A lone tryptophan, set in a helix, marks the site that this antibody Fv addresses on RecQ-mediated genome instability protein 1 (Rmi1) of Schizosaccharomyces pombe.

Target sequence: MNQTTTLSTELTELGVRVQNRWLQSLLDYLAKKHSTGANTTPQLVMQYLVASDIRESTTSEGAAPYIVSEQHNVRIENTMLLQIVRVREIGISIVNQLEYLNDLEELKKLKGQKVIRLVHDESGDEEQNDDDGLTEAQDAVQKGSELKKMCRLILEDSNGQRFWGLERKPIKGIQLSTKLGTKLLVKNVLVRRGVLMLDPNNTTILGGSIEEWDKDYFPKRLIEELKGELSKTKA

Starting design: VH: QITLKESGPTLVKPTQTLTLTCTFSGFSLSTYGVGVHWIRQPPGKALEWLALIYWDDDKYNNPSLKSRLTVTKDTSKNQVVLTMTNMDPVDTATYYCAREYYGSRGWYAFDIWGQGTLVTVSS VL: DIQMTQSPSSLSTSVGDRVTITCRASQDISNYLAWYQQKPGKAPKLLIYAASSLQSGVASRFSGSGSGTDFTFTISSLQPEDVATYFCQQYDSYPYTFGQGTKLEIK

Predicted complex (target, then binder):
């Protein structure tokens, strides 16, 4: 039994069905690098897989099919490998979320600049713009650790099929700042009105991201997306 | 946006040591599958691969340049440094840094390049 | 070292024509071959990796094929902005090596 077949079997037992050509390419890369050739483990493969687009690295071939659309009160016993496309907080108003995110953006801006003590400058520079961003940023940081109630997710499988996921109970690691492309294993999930009902008992966070999706996303592009969604909800 | 930029002297005298710094943003050299390479191109000639350093500090130099090359990294500063000893006029070239990435669609070659810096070696 | 032999060294053709450039490796490199475009005064830009995979954001008129030792790069319908030098590169084995380039011009 060759290394590719052994690793593929071990990964499938974990709920992850890799494409043979993707796994072979990874093994070739690792062998050329000379650091992990003959000692490649499923755990090492997972480190690369969670950074991949599962549409390119995994397959549904050989897995039992599942149907989510239009299903109600149906339980999917199989393990589903999914990647997060979007995260939305639905238990807190968009206006409050935007306030929080804008405060985080101001905090990042202040940390990216050296702060010169302006009191000693006799400063005519900041009287109108006397923004003590540290106070607002301190409030945002404290609120940020708690700005979560209930997330709704857009999830995607190996075939590019997308699903709504609703966080029924808080899942540690699911929040507005969760990286796009984060991998989940979802097992024995209840489907209601075509929505996956997620909780800590049926959801395992594998981590990772997709660089092309997540680059410069949180908080800047999220702010822009939420503003667009807010304008669509006005009556 | 992912960027790399080469910096260092543009004029070097024969026998001197060249030190070039690649400063990058938009990715981390602590990420699995990331490597930074140095490549040069003499005027009007083919590209020549020089050296690399990976995220886990594995390093490789082109054997044709013997032990003239040293590559190091500072992950906290997003920098990779190439040192090349005993410069000669034939080493006049544009020097590039580039990212090799094993990422979302598998094994990319050099997916992102710096703009390059011309280094002239003359008396 | 793996030698990469690229043909032709220069090519002059008309807008709308099909362009074919070949690259031969001195030994089997599987499909670990990339194609780059380089315009004067600019860094190379990746077009094709893994012999045939199109890089994100690259026009679909560019394609690659081949495996082992013989590889082909194709522009299906030449556009004015495609005037450049094109390079193949193997990344199967250290040291990574490049073809000498093909200078593409428009008549």
């Amino acid at each position: 039994m060759n290394q590719t077949t052994t690793l593929s079997t071990e990964l499938t037992e974990l709920g992850v069905r890799v494409q043979n050509r993707w796994l072979q390419s990874l093994l070739d890369y690792l062998a050329k690098k000379h650091s992990t050739g003959a000692n490649t483990t499923p755990q090492l493969v997972m480190q690369y897989l969670v950074a991949s687009d599962i549409r390119e690295s995994t397959t549904s071939e050989g897995a039992a099919p599942y149907i989510v659309s239009e299903q109600h009160n149906v339980r999917i016993e199989n393990t589903m490998l999914l990647q997060i496309v979007r995260v939305r907080e639905i238990g807190i108003s968009i206006v409050n979320q935007l306030e929080y995110l804008n405060d985080l953006e101001e905090l990042k801006k202040l940390k990216g600049q050296k702060v010169i003590r302006l009191v000693h400058d006799e400063s005519g520079d900041e009287e109108q713009n006397d923004d003590d961003g540290l106070t607002e940023a301190q409030d945002a940081v404290q609120k940020g650790s708690e700005l979560k109630k209930m997330c709704r997710l857009i999830l995607e499988d190996s075939n590019g099929q997308r699903f709504w996921g609703l966080e029924r109970k808080p899942i540690k690691g699911i929040q507005l700042s969760t990286k796009l492309g984060t991998k989940l294993l979802v097992k024995n999930v209840l489907v209601r009105r075509g929505v996956l009902m997620l909780d800590p008992n049926n959801t395992t966070i594998l981590g990772g991201s997709i660089e092309e999706w997540d680059k410069d996303y949180f908080p800047k592009r999220l702010i822009e997306e939420l503003k667009g969604e807010l304008s669509k909800t006005k009556a | 946006q992912i960027t790399l930029k080469e910096s260092g002297p543009t004029l070097v005298k024969p026998t001197q040591t060249l030190t070039l710094t690649c400063t990058f943003s938009g990715f981390s050299l602590s990420t699995y599958g990331v490597g930074v390479h140095w490549i040069r191109q003499p005027p009007g000639k083919a590209l020549e691969w020089l050296a690399l350093i990976y995220w886990d500090d594995d390093k490789y130099n082109n054997p044709s340049l013997k032990s003239r090359l040293t590559v190091t990294k500072d992950t906290s500063k997003n920098q990779v440094v190439l040192t090349m000893t005993n410069m000669d006029p034939v080493d006049t070239a544009t020097y590039y840094c580039a990212r090799e990435y094993y990422g979302s669609r598998g094994w990319y070659a050099f997916d992102i390049w710096g703009q390059g810096t011309l280094v002239t070696v003359s008396s | 070292d793996i030698q990469m032999t690229q043909s032709p060294s220069s090519l002059s053709t008309s807008v709308g024509d099909r362009v074919t450039i070949t690259c031969r490796a001195s030994q089997d490199i599987s499909n670990y071959l990339a194609w780059y475009q380089q315009k004067p005064g600019k860094a190379p830009k990746l077009l094709i990796y893994a012999a045939s995979s199109l890089q994100s954001g690259v026009a679909s008129r560019f394609s690659g094929s081949g495996s082992g030792t013989d590889f082909t790069f194709t522009i299906s319908s030449l556009q004015p902005e495609d005037v450049a030098t094109y390079f193949c590169q193997q990344y199967d084995s250290y040291p990574y090596t490049f073809g000498q380039g093909t200078k593409l011009e428009i008549k």

All structures and outcomes here are computed predictions, and real binding may differ. Numbering is sequential along each chain. Binder residues are marked heavy or light, and the parent is the best design so far.

## Variant 1

In heavy H37S/R105K with light S30R, only heavy R105, in CDR-H3, starts with a steady contact, against target E56. The variant is predicted to perform like the parent, which stays.

Heavy K105 keeps that contact, and light R30 forms a salt bridge with target D28. Water may compete for such a charge pair and limit its value.

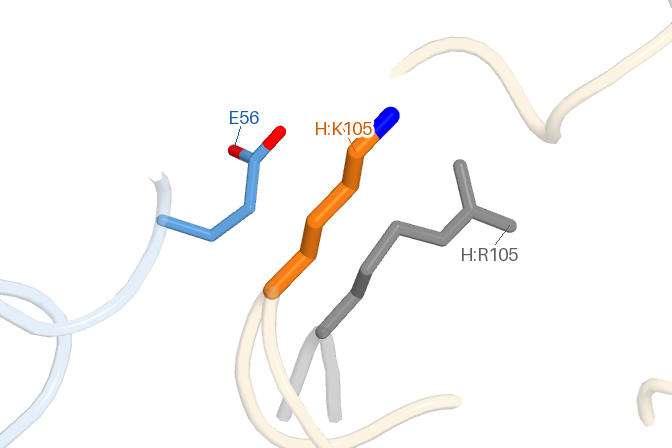
Heavy R105K beside target E56, with the old side chain gray, the new one orange and the target blue. Each close-up shows one of several predicted models, with close polar atoms joined by dashes; a bond that most other predictions lack is treated as absent in the text.

## Variant 2

Heavy D58R/W107D replaces a CDR-H2 aspartate paired with target K33 and a CDR-H3 tryptophan lying against target D28, Y29 and K32. The predicted outcome is a gain of affinity, and this becomes the parent.

Heavy R58 rests on target H34, while heavy D107 touches target Y29. Target K33 trades its CDR-H2 salt bridges for heavy D107 and E100. That regrouping may help, though neither mutation is tested alone.

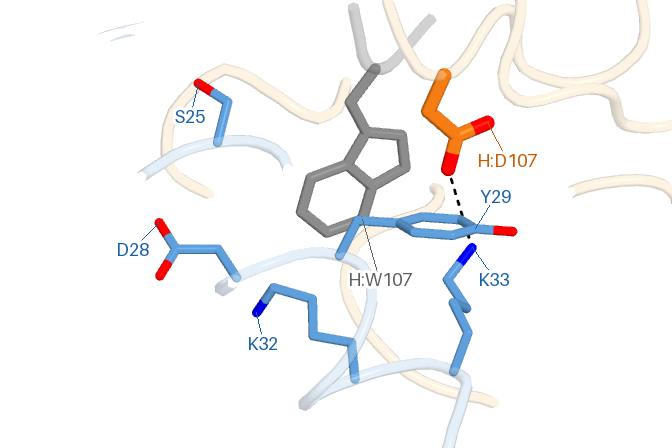
Heavy W107D among target S25, D28, Y29, K32 and K33.

## Variant 3

Heavy R58W/E100Q alters residues touching target H34 and K33, respectively, and light Y32D/D92L alters two that hold target K32. With these mutations, binding would probably be compromised, so the parent stays.

The binder adopts a different pose, with heavy W58 against target Y29, K32 and K33 and the other three largely disengaged. Removing an acidic partner from each lysine is a plausible cause.

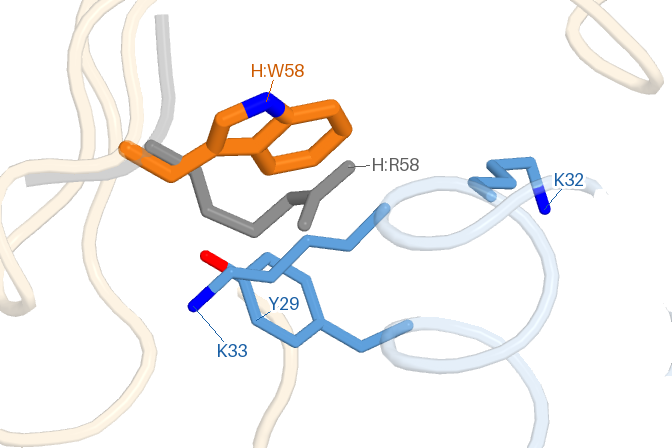
Heavy R58W near target Y29, K32 and K33, with the old binder laid onto the new pose.

## Variant 4

Heavy H37S/L52S/R58D/D107W/Y108F changes two residues without steady contacts, reverts the pair touching target H34, Y29 and K33, and removes a hydroxyl bonded to target E212. Should the binder carry these, its predicted affinity will rise slightly. This is the new parent.

Heavy W107 covers target Y29, K32 and K33, and light Y94 gains a hydrogen bond to that K33. Heavy D58 and F108 only graze the target. The serines make no steady contact but might reshape the loops; the contacts leave the gain unexplained.

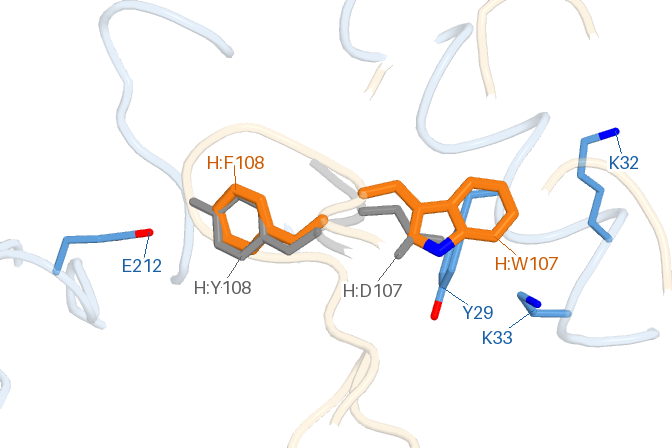
Heavy D107W/Y108F with target Y29, K32, K33 and E212.

## Variant 5

Heavy G103A/R105K/F108Y changes CDR-H3 residues that brush target A51 and S52, E56, and E212, respectively. The variant is predicted to underperform the parent by a wide margin and is dropped.

Heavy K105 leans on target E56, but heavy S104 loses its hydrogen bonds to target D53 and E212, and heavy G33 its bond to target Y48. The loop may need glycine's small size or backbone freedom, although that mutation is not isolated.

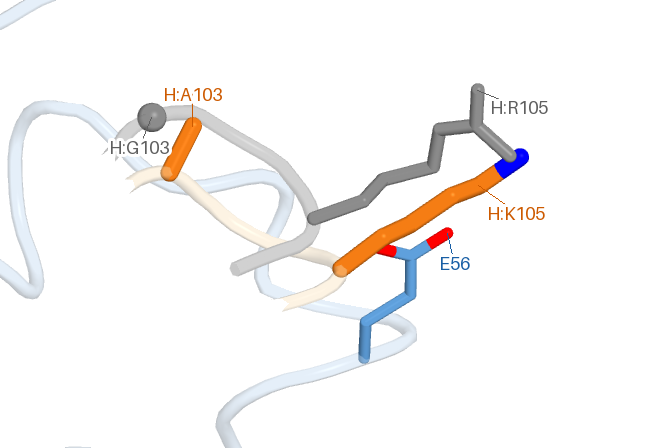
Heavy G103A/R105K with target E56.

## Variant 6

Light S30R/Y94W replaces a CDR-L1 serine without steady contact and a CDR-L3 tyrosine hydrogen-bonded to target K33. The predicted outcome is a loss of affinity, and the parent stays.

Light R30 pairs with target D28, and light W94 shifts to target K32. CDR-H2 gains salt bridges to target K33, but hydrogen bonds to target K33, H34 and Y48 disappear. Since light S30R is tolerated in variant 1, the bulkier ring is the likelier cause.

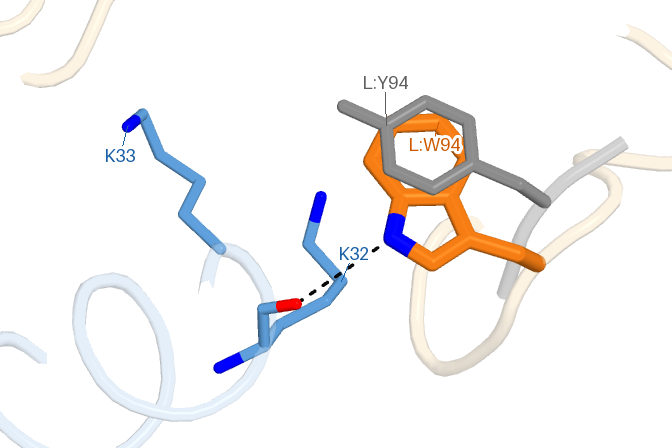
Light Y94W beside target K32 and K33.

## Variant 7

Heavy R105S/F108Y replaces residues in faint contact with target E56 and E212. With both mutations, binding would probably be unaffected, so the parent stays.

Heavy S105 hydrogen-bonds to target E56, and heavy Y108 to target E212. These bonds may merely replace ones the glutamates make with water.

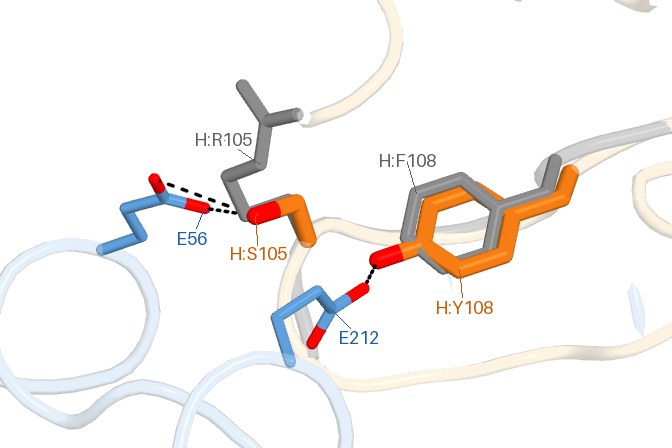
Heavy R105S/F108Y with target E56 and E212.

## Variant 8

Heavy R105K/F108Y joins light S53R/S56K in CDR-L2. Light S53 has no steady contact, and the others skim target E56 or E212. Should the binder carry all four, its predicted affinity will hold steady. The parent stays.

Heavy K105 pairs with target D53 and E56, light R53 also reaches that E56, and heavy Y108 and light K56 bond to target E212. Repulsion between heavy K105 and target R55 may offset these additions. Tolerance of both heavy mutations here points to heavy G103A as the problem in variant 5.

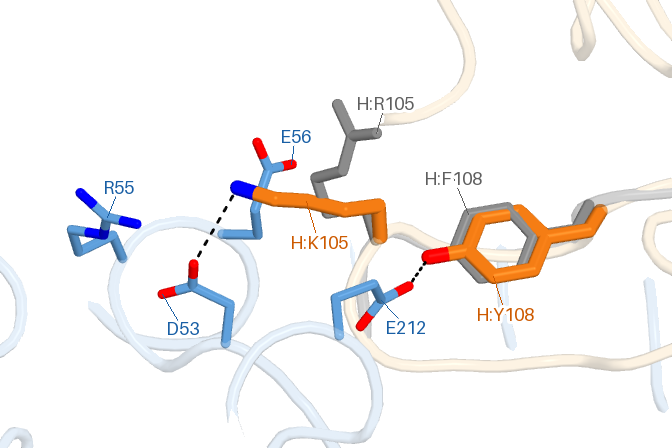
Heavy R105K/F108Y with target D53, R55, E56 and E212.

## Variant 9

Heavy R105K with light S30R/S53R replaces an arginine grazing target E56 and two serines lacking steady contacts. The variant is predicted to outperform the parent slightly and takes its place.

Heavy K105, light R30 and light R53 form salt bridges with target D53, D28 and E56, respectively, despite nearby target R55 and R21. Heavy D56 and D58 also pair with target K33, and heavy E100 with target K32. The benefit may be collective, since each mutation has appeared in a neutral variant.

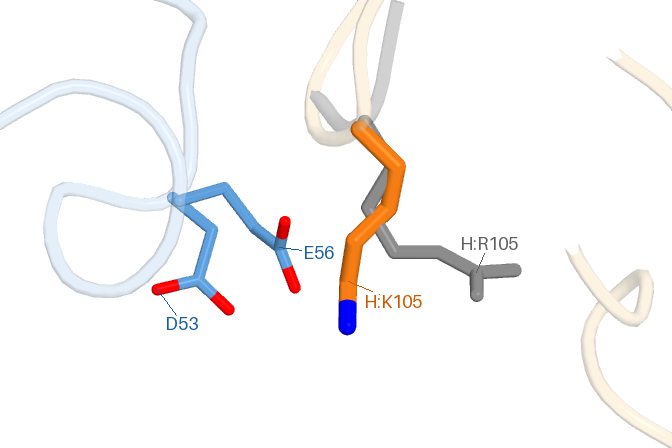
Heavy R105K with target D53 and E56.

## Variant 10

Heavy D56N/F108Y changes an aspartate bonded to target K33 and S35 and a ring just reaching target E212. The prediction is no change in affinity, and the parent stays.

Heavy N56 bonds to the backbone of target K33, and heavy Y108 to target E212. Salt bridges to target K32 and K33 vanish, so new hydrogen bonds and packing may compensate.

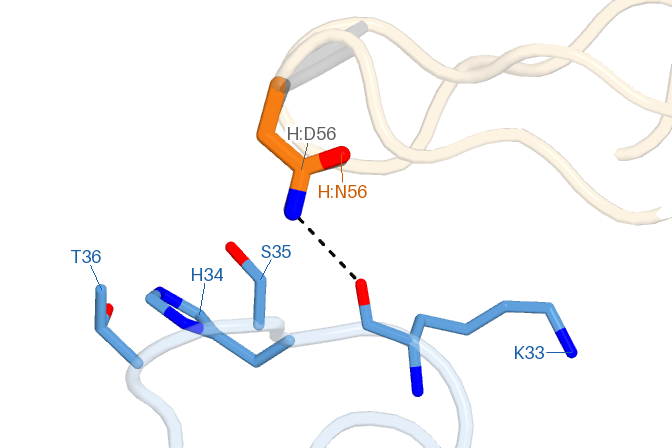
Heavy D56N beside target K33, H34, S35 and T36.

## Variant 11

Heavy Y32W enlarges a CDR-H1 ring seated against target L44, Q47 and Y48. With this mutation, binding would probably be weakened, so the parent stays.

The tryptophan touches the same residues, and the contacts show no clear cause. This helical patch may simply fit tyrosine's shape better.

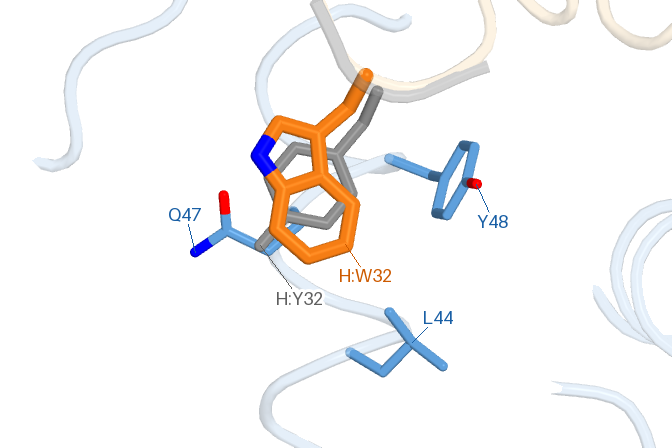
Heavy Y32W against target L44, Q47 and Y48.

## Variant 12

Heavy F108Y and light D92Y alter marginal contacts with target E212 and K32, respectively. Should the binder carry both, its affinity is expected to hold steady. Neither is kept.

Heavy Y108 again bonds to target E212, while light Y92 hardly reaches target K32, probably too peripheral to matter in this parent.

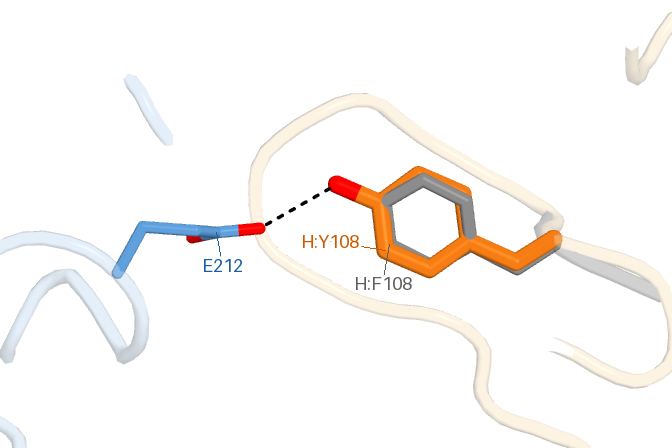
Heavy F108Y beside target E212.

## Variant 13

Heavy F108Y, at the fringe of target E212, accompanies light R30Q/R53S, which replaces the arginines paired with target D28 and E56. The variant is predicted to perform like the parent, which stays.

Heavy Y108 bonds to target E212, light Q30 skims target D28 and K32, and light S53 disengages. The arginines appear dispensable, perhaps partly because repulsion from target R21 is relieved.

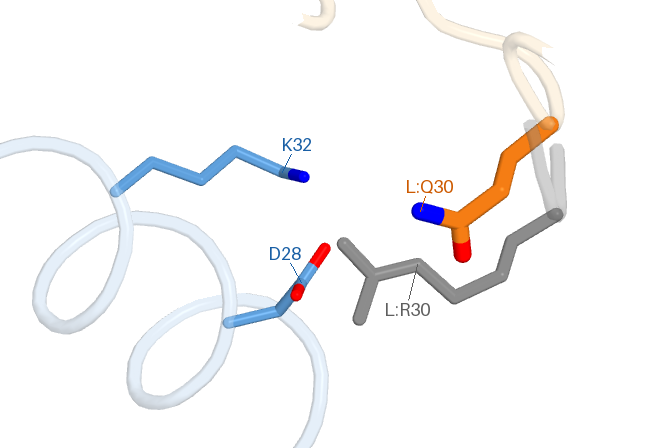
Light R30Q near target D28 and K32.

## Variant 14

Heavy F108Y with light S56K changes the ring grazing target E212 and a serine with no steady contact. The predicted outcome is unchanged affinity, and the parent stays.

Both new residues meet target E212, the tyrosine by a hydrogen bond and the lysine by packing. Extra contact with this glutamate seems to add little.

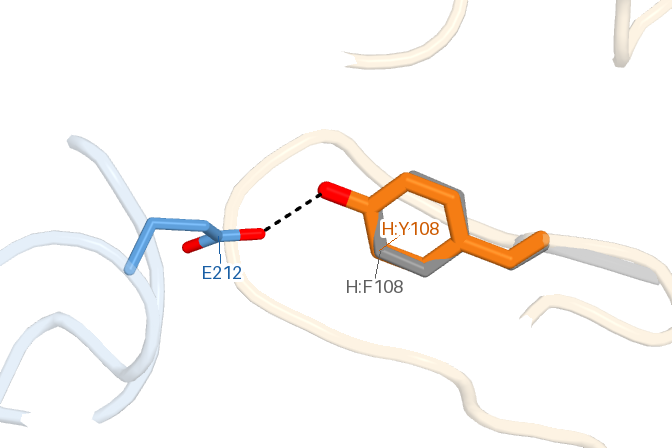
Heavy F108Y with target E212.

## What the predictions favor

Variant 9 is the best design, predicted to bind far better than the start, with a confidently modelled interface. It carries heavy H37S/L52S/R105K/Y108F and light S30R/S53R.

Final design: VH: QITLKESGPTLVKPTQTLTLTCTFSGFSLSTYGVGVSWIRQPPGKALEWLASIYWDDDKYNNPSLKSRLTVTKDTSKNQVVLTMTNMDPVDTATYYCAREYYGSKGWFAFDIWGQGTLVTVSS VL: DIQMTQSPSSLSTSVGDRVTITCRASQDIRNYLAWYQQKPGKAPKLLIYAASRLQSGVASRFSGSGSGTDFTFTISSLQPEDVATYFCQQYDSYPYTFGQGTKLEIK

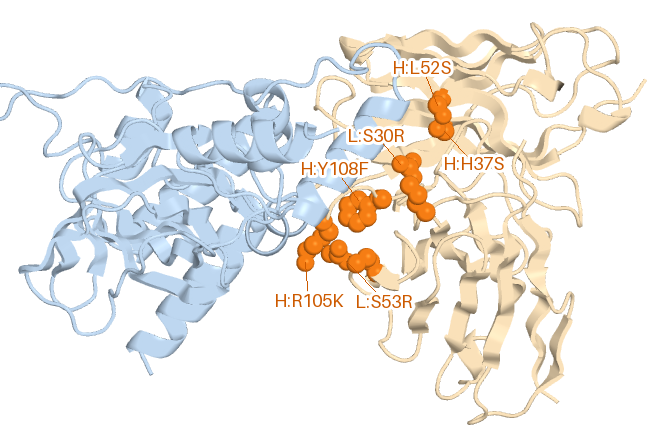
The whole final complex, with the target pale blue, the binder pale orange and side chains that differ from the start as orange spheres.

The predictions favor an aromatic core: heavy Y102 against target W22, S25, L26, Y29 and Y48, and heavy Y32 on target L44, Q47 and Y48. Heavy W107 covers target D28, Y29 and K32, though aspartate also serves there in variant 2. Heavy S104 bonds to target D53 and E212, apparently helped by glycine at heavy 103, and heavy R99 pairs with target E211. Heavy R99, Y102 and S104 are never mutated, so their importance is inferred from contacts alone.

Around this core, the best model places acids at heavy 56, 58 and 100 opposite target K32 and K33, and bases at heavy 105 and light 30 and 53 opposite the target's acids. Individual salt bridges seem replaceable, and heavy 108 accepts phenylalanine or tyrosine. The predictions argue against tryptophan at heavy 32 and, less directly, against alanine at heavy 103, tryptophan at light 94, and removing several partners of the two target lysines at once.